A nanobody against archaeal ribosomal protein uS10

The binder covers a patch of archaeal small ribosomal subunit protein uS10 where a helix lies beside the strand that ends the chain. The structures and outcomes described here all come from a prediction model, and real binding may differ.

Target sequence: MAKQTKIKLTSTSIDELNNVISLIKEVIDRTGANVRGPVPLPTKILRVSPRKSPCGEGVSTYHKFQMRIHRRIYIFDTLNDRALQQITRLPIPTTVKVELFM

Starting nanobody: EVQLQASGGGFVQPGGSLRLSCAASGYPLRFLTIGWFRQAPGKEREFVSAITGRGGGETYYADSVKGRFTISRDNSKNTVYLQMNSLRAEDTATYYCAPASSSDYLDDVSNYNYWGQGTQVTVSS

Backbone model:
């Protein structure tokens, strides 16, 4: 059975997610890791219920708040300790969630 | 190769407490989802608890241990802990920790591919 390592990136900020993707690409290029991705996963949409507010015209002053959760996954076909060690030391902003699965 | 080592088991009287540790070299545990499982003699390996792989991570517990066991992670020590309180005879088992292969089915033994040696917990008067 192939031993795969997956790195899952999750963020509400597409700009910061793309910055992290660029940093990971540099590590992959530098280490020569055999990797598939980044694979975009379906964007999650979370809807936040608006607070009730006074209605001035008989029409709901409904504010629809959506949070878009962007997700990307990398799949490494073999365990590459050099690439993974460098990726886990990258300066990743708190808005980008990093998870490893193996 | 990632190998997680469970430690901290021992003999304890009913009502007592133990803290198990799960440590690894070579990988930062803060990014891994870690599951604790236990296996009593003659029984299948069963889910105990899990903590997801981000700082503040979500925690999950089997119904049989909720309120008595607490899973936590100390990133400075690269260690996941399982604090076991109010121990009972039925908690007697070998306890294992393992990294999850996906974010789903955290209570399913088939979601875990790398098993180290466990640590024995014995609860008896």
């Amino acid at each position: 059975m192939a031993k795969q390592t997956k790195i899952k990136l999750t963020s509400t900020s597409i700009d910061e997610l793309n910055n992290v993707i660029s940093l990971i690409k540099e590590v992959i290029d530098r280490t020569g890791a055999n990797v598939r991705g980044p694979v975009p996963l379906p964007t999650k949409i979370l809807r936040v219920s608006p607070r009730k507010s006074p209605c001035g015209e008989g029409v709901s002053t409904y504010h629809k708040f959506q949070m878009r959760i962007h997700r990307r996954i990398y799949i490494f076909d073999t365990l590459n300790d050099r690439a993974l060690q460098q990726i886990t030391r990258l300066p990743i902003p708190t808005t980008v969630k990093v998870e490893l699965f193996m | 190769e990632v190998q997680l080592q469970a430690s901290g088991g021992g003999f304890v009287q009913p009502g007592g407490s133990l803290r198990l540790s799960c440590a690894a070299s070579g990988y930062p545990l803060r990014f891994l989802t870690i599951g604790w499982f236990r296996q009593a003699p003659g029984k299948e390996r069963e889910f105990v608890s899990a903590i997801t792989g981000r700082g503040g991570g979500e925690t999950y517990y089997a119904d049989s241990v909720k309120g008595r066991f607490t899973i936590s992670r100390d990133n400075s020590k690269n260690t996941v802990y399982l604090q076991m309180n109010s121990l009972r005879a039925e908690d007697t088992a070998t306890y294992y920790c393992a990294p999850a292969s996906s974010s789903d089915y955290l209570d399913d033994v088939s979601n875990y591919n790398y098993w180290g040696q466990g640590t024995q917990v014995t609860v008896s008067s």

Both chains are numbered sequentially, without an antibody numbering scheme. The target's helix carries D81, L84, Q85 and T88, and its strand runs from K97 to F101, followed by M102. The binder meets them mainly through its CDR1 and CDR3 loops. Every swap is in the binder, and each round is compared with the running best.

Round 1. What comes of Y27I in CDR1 together with G53S in CDR2?

Result: The pair is predicted to be beneficial and is carried forward. Binder Y27 packs against target L79, L84 and M102 and hydrogen-bonds to D81, whereas isoleucine lies against L84 and L100. Binder position 53 only grazes target V98 and E99 either way. Isoleucine suits the two leucines, but with contacts lost overall, the gain has no obvious explanation.

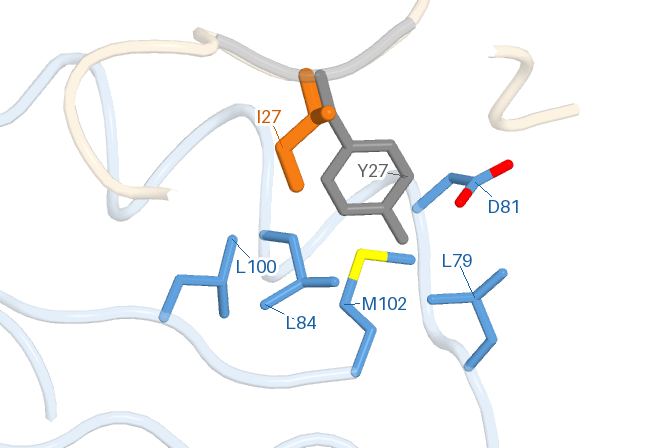
Y27I beside target L79, D81, L84, L100 and M102, with the old side chain gray, the new one orange and target residues blue. The close-ups each come from a single predicted structure, whose polar contacts are dashed; the description keeps to bonds found in a majority of the models.

Round 2. How does the design respond to R30A in CDR1 and S53K in CDR2?

Result: The change is computed to be strongly unfavorable and is dropped. The model can no longer place the binder reliably. Alanine cannot make binder R30's hydrogen bond to the backbone of target T88, and lysine brings a long, positive side chain near target K97. Either could be responsible.

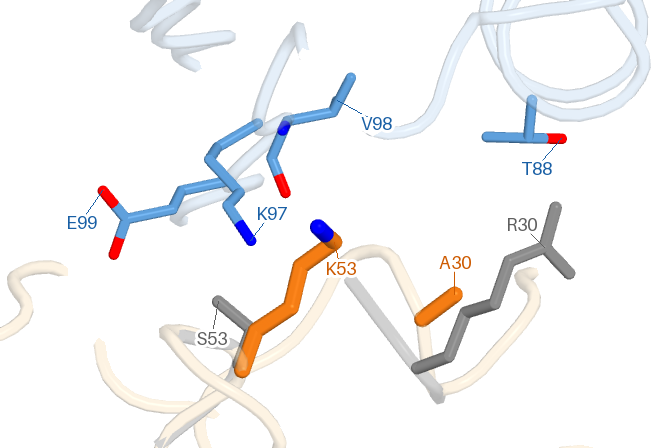
S53K and R30A, laid onto the earlier pose, with target T88, K97, V98 and E99.

Round 3. What about R30P, with S101Y in CDR3?

Result: This is predicted to be strongly deleterious, and the running best stands. No dependable complex emerges. Proline removes the same arginine and restricts the loop, while tyrosine adds bulk where binder S101 only brushes target F101 and M102. Their effects cannot be separated.

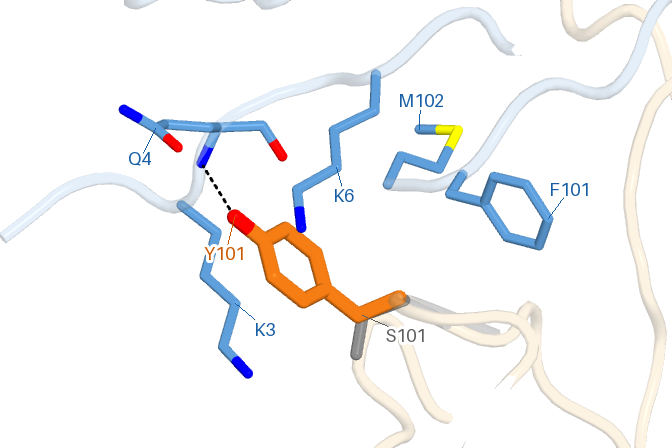
S101Y with target K3, Q4, K6, F101 and M102.

Round 4. What do G26F and F31M do in CDR1?

Result: Together they are computed to be favorable, and both are kept. Where glycine hardly reaches target Q85, binder F26 rests on D81, L84 and Q85. Binder M31 retains phenylalanine's contacts with target T88 and V98 and its backbone hydrogen bond to L100, and now packs against L100 too. Nearby, binder S53 gains a hydrogen bond to target E99 as R54 loses its salt bridge there. Fuller coverage of the helix and a flexible nonpolar side chain against the strand may both help.

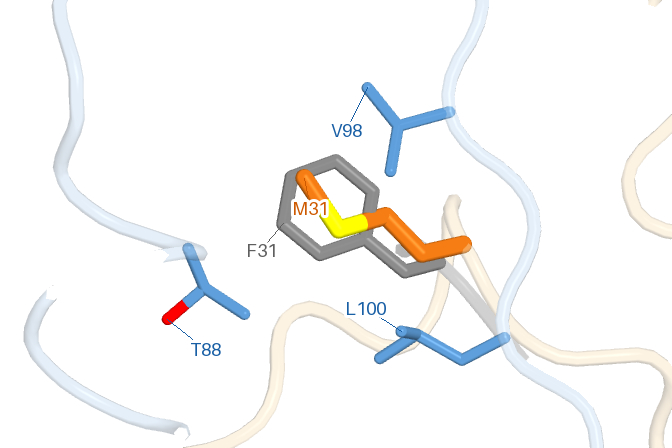
F31M with target T88, V98 and L100.

Round 5. How does M31T fare alongside R54G in CDR2?

Result: The combination is predicted to be deleterious and is set aside. Binder T31 holds on to target V98 and L100 but loses T88, suggesting that it is too short to span strand and helix. Binder position 54 merely trades a glancing contact with target E99 for one with K97, though glycine could also loosen the loop.

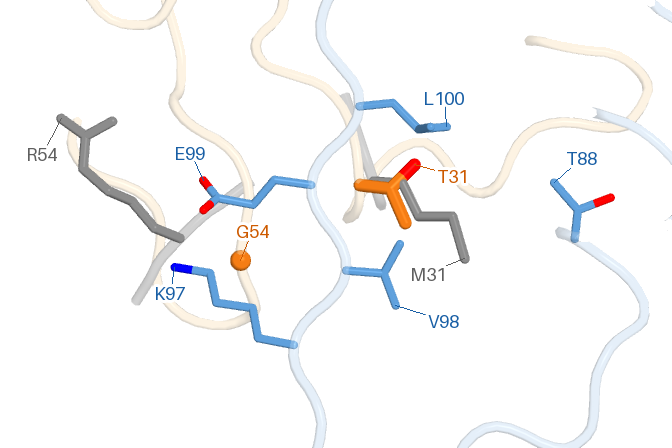
M31T and R54G with target T88, K97, V98, E99 and L100.

Round 6. What follows from F26Y and T33V in CDR1, plus S101M and N113E in CDR3?

Result: The set is computed to be unfavorable and is not kept. Binder Y26 gains a hydrogen bond to target D81 but leaves L84, and binder E113 adds a salt bridge to target K3. Binder positions 33 and 101 stay at the fringe. Exposed polar pairs compete with water, so these may not repay the lost nonpolar packing.

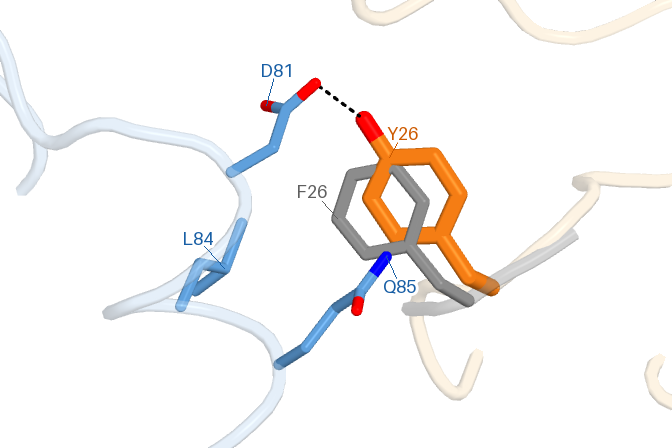
F26Y with target D81, L84 and Q85.

Round 7. What is the effect of M31I with S102P in CDR3?

Result: It is predicted to be strongly deleterious, leaving the running best unchanged. The binder's placement becomes uncertain. Isoleucine branches near the backbone and may fit poorly where binder M31 meets target T88, V98 and L100. Alternatively, proline may distort CDR3, although binder S102 itself only skims target F101.

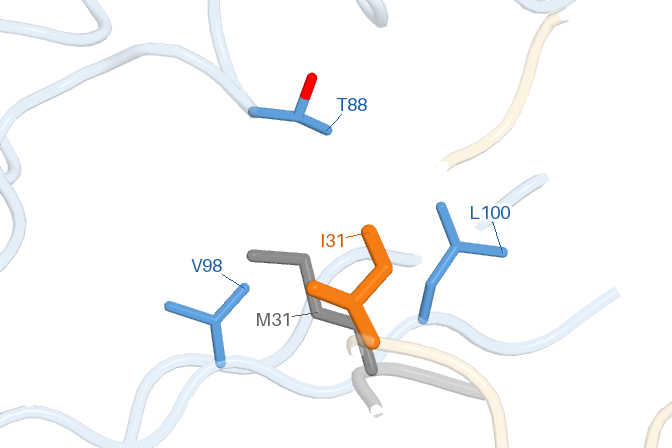
M31I with target T88, V98 and L100.

Round 8. Where do S53H and N113D lead?

Result: They are computed to be strongly unfavorable and are discarded. Binder H53 preserves serine's hydrogen bond to target E99 and adds packing on K97, while binder D113 touches target K3 as asparagine does. These contacts do not account for so large a loss.

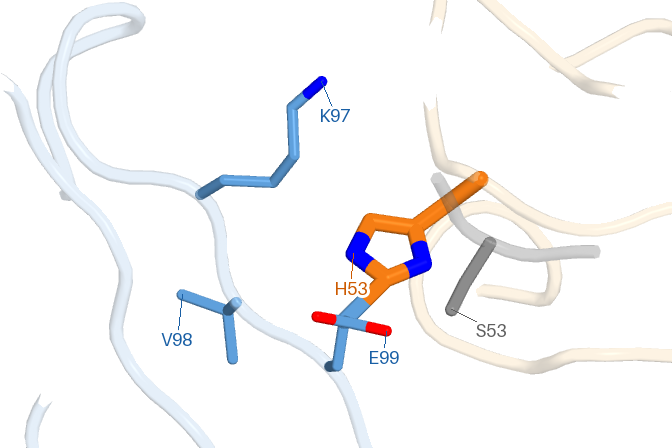
S53H with target K97, V98 and E99.

Round 9. What happens with F26L and the CDR3 swaps S101K, N113S and Y114R?

Result: The group is predicted to be neutral, so the running best stays. Binder L26 loses target L84 but hydrogen-bonds to Q85 through its backbone. Binder S113 exchanges target K3 for a hydrogen bond to the M102 backbone, R114 covers target K3 and M102 as tyrosine does, and K101 remains peripheral. Gains and losses may cancel.

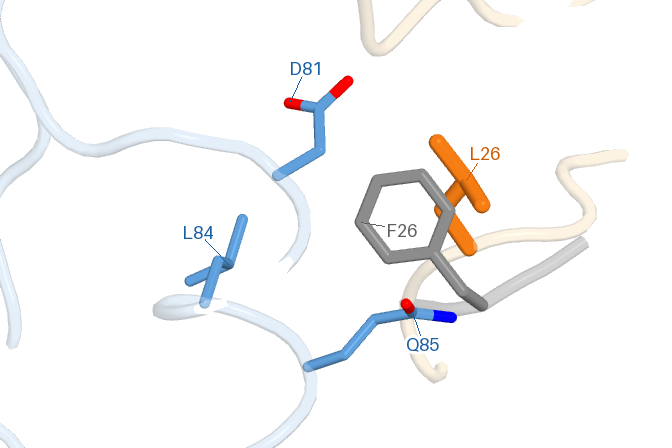
F26L with target D81, L84 and Q85.

Round 10. How do P99L and S101L in CDR3 turn out?

Result: The pair is computed to be strongly unfavorable and is dropped. No trustworthy binding arrangement is found. Binder P99 packs against target M102, and its ring may position neighboring A100 for a backbone hydrogen bond to that residue. Leucine lacks this rigidity, though the added bulk at binder position 101 could also matter.

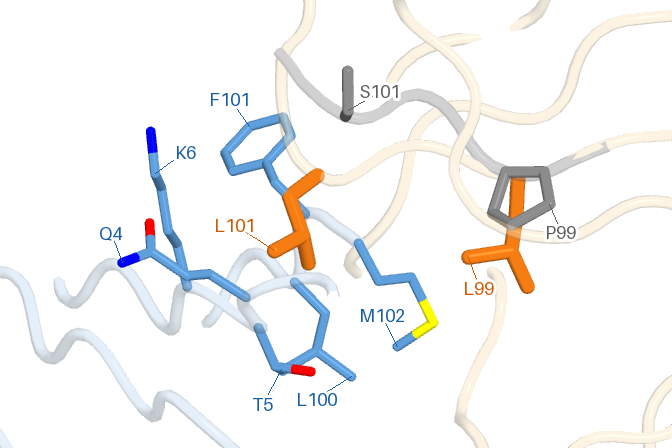
S101L and P99L, laid onto the earlier pose, with target Q4, T5, K6, L100, F101 and M102.

Round 11. What do I27Y and P28S achieve with D104E and D108S in CDR3?

Result: These are predicted to be beneficial, and all four are carried forward. Binder Y27 covers target L84 and M102 as isoleucine does, while S28 keeps proline's packing on target T88 and adds a backbone hydrogen bond. Binder R30 bonds to the backbone of target T88 and L90, and M31 reaches target I92 but packs less on L100. A reseated CDR1 may explain the gain, since binder positions 104 and 108 make no lasting contact.

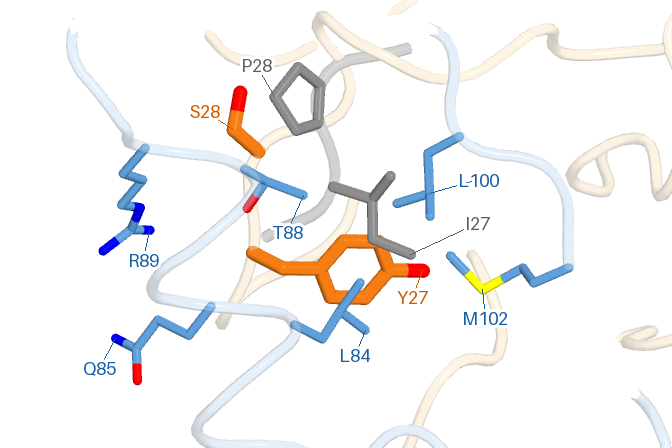
I27Y and P28S with target L84, Q85, T88, R89, L100 and M102.

Round 12. How does CDR1 take F26G, S28A, M31Y and I34V?

Result: The set is computed to be unfavorable and is left behind. Binder G26 gives up packing on target D81 and L84 for a backbone hydrogen bond to R89. Binder Y31 loses methionine's contacts with target I87 and I92, and R30 loses both bonds to the target backbone. Binder A28 behaves like serine, and position 34 stays off the interface. Reduced nonpolar packing is a plausible cause.

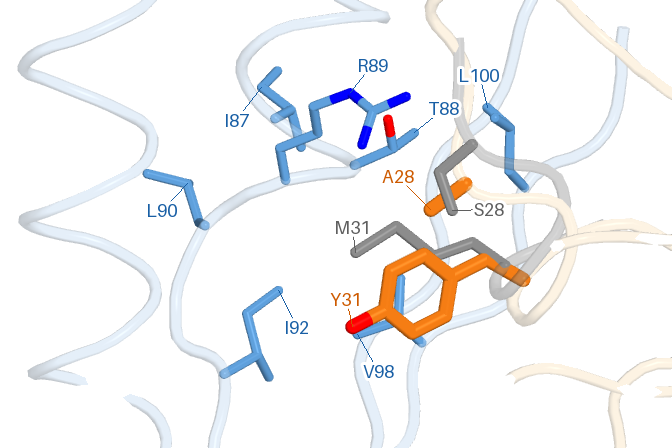
M31Y and S28A with target I87, T88, R89, L90, I92, V98 and L100.

Round 13. What do the conservative swaps L29I and R54K bring?

Result: They are predicted to be beneficial and join the running best. Binder position 29 has no stable target contact before or after. Binder R54, which by now has regained its salt bridge to target E99, gives way to a lysine that scarcely meets it. Binder F26 gains a backbone hydrogen bond to target Q85, but the contacts leave the improvement largely unexplained.

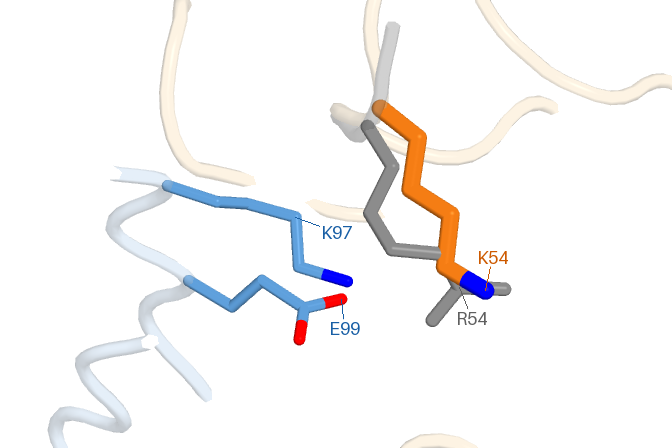
R54K with target K97 and E99.

Round 14. What comes of F26K with S28P?

Result: The change is computed to be favorable and is kept. Binder K26 replaces phenylalanine's helix contacts with a salt bridge to target D81. Binder P28 still packs on target T88, but its hydrogen bond disappears, as do those of R30. Meanwhile binder Y27 gains a hydrogen bond to target D81 and packing on Q85 and L100. Charge pairing and a better seated tyrosine seem to outweigh the losses.

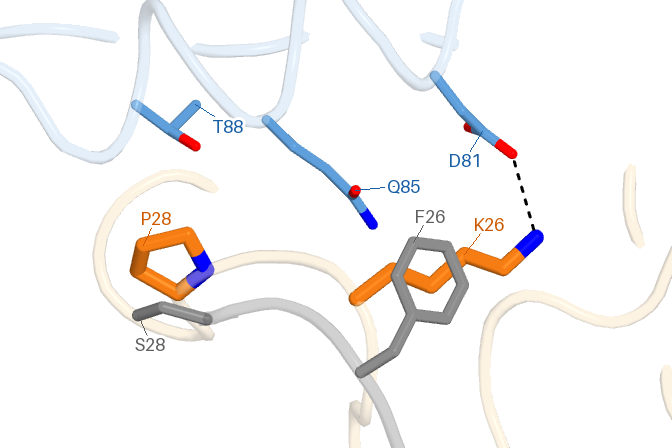
F26K and S28P with target D81, Q85 and T88, the old binder laid onto the new pose.

Round 15. How do K26T and Y27W compare?

Result: They are predicted to be deleterious and are not adopted. Binder W27 extends tyrosine's packing to target L79 and T88, while T26 only brushes target Q85. Both the salt bridge and the hydrogen bond to target D81 vanish, which the wider ring apparently cannot offset.

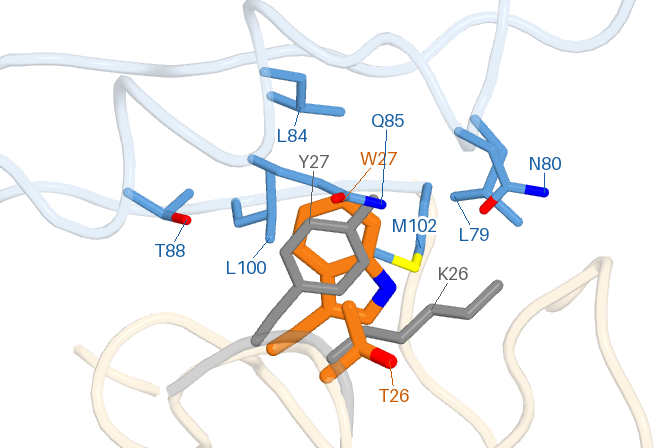
Y27W and K26T with target L79, N80, L84, Q85, T88, L100 and M102.

Round 16. What is the effect of Y27T with P99N?

Result: It is computed to be strongly unfavorable, and the running best holds. Binder T27 loses target D81 and hardly reaches L84, L100 or M102. Binder N99 trades proline's packing for hydrogen bonds to the backbone of target L100 and M102, while binder A100 loses its own bond to M102. Both loops appear to lose an anchor.

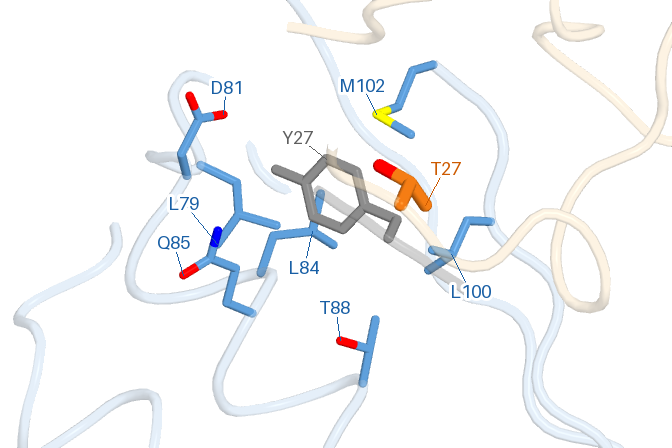
Y27T with target L79, D81, L84, Q85, T88, L100 and M102.

The best design overall comes from round 14. It is predicted to be far better than the start, with a confidently modelled interface, and carries G26K, L29I, F31M, G53S, R54K, D104E and D108S.

Final nanobody: EVQLQASGGGFVQPGGSLRLSCAASKYPIRMLTIGWFRQAPGKEREFVSAITSKGGGETYYADSVKGRFTISRDNSKNTVYLQMNSLRAEDTATYYCAPASSSEYLDSVSNYNYWGQGTQVTVSS

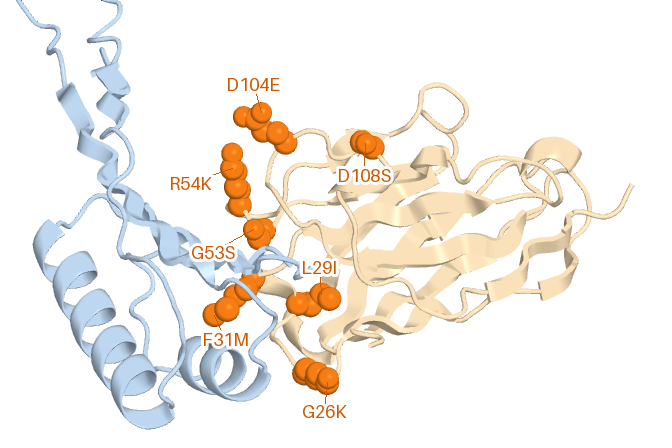
The whole final complex, with the target pale blue, the binder pale orange and side chains that differ from the start as orange spheres.

Because swaps always come in groups, the lessons for single positions are inferences. On the helix, the predictions favor binder K26 and Y27 sharing target D81, with the tyrosine ring covering L84, L100 and M102, and binder P28 resting on target T88. Phenylalanine at binder position 26, isoleucine at 27 and serine at 28 also appear in favorable rounds. Along the strand, the predictions favor flexible, nonpolar M31 bridging target T88 and V98, a small polar S53 beside target E99, and P99 and Y114 against target M102. Backbone hydrogen bonds from binder positions 31 and 100 to target L100 and M102 complete the interface.

The predictions argue against replacing binder P99 or R30, although the arginine's hydrogen bonds appear dispensable. They also discourage threonine, isoleucine or tyrosine at binder position 31, large side chains at 53, bulky hydrophobic ones at 101, acids at 113, and giving up the polar contacts with target D81 for extra packing.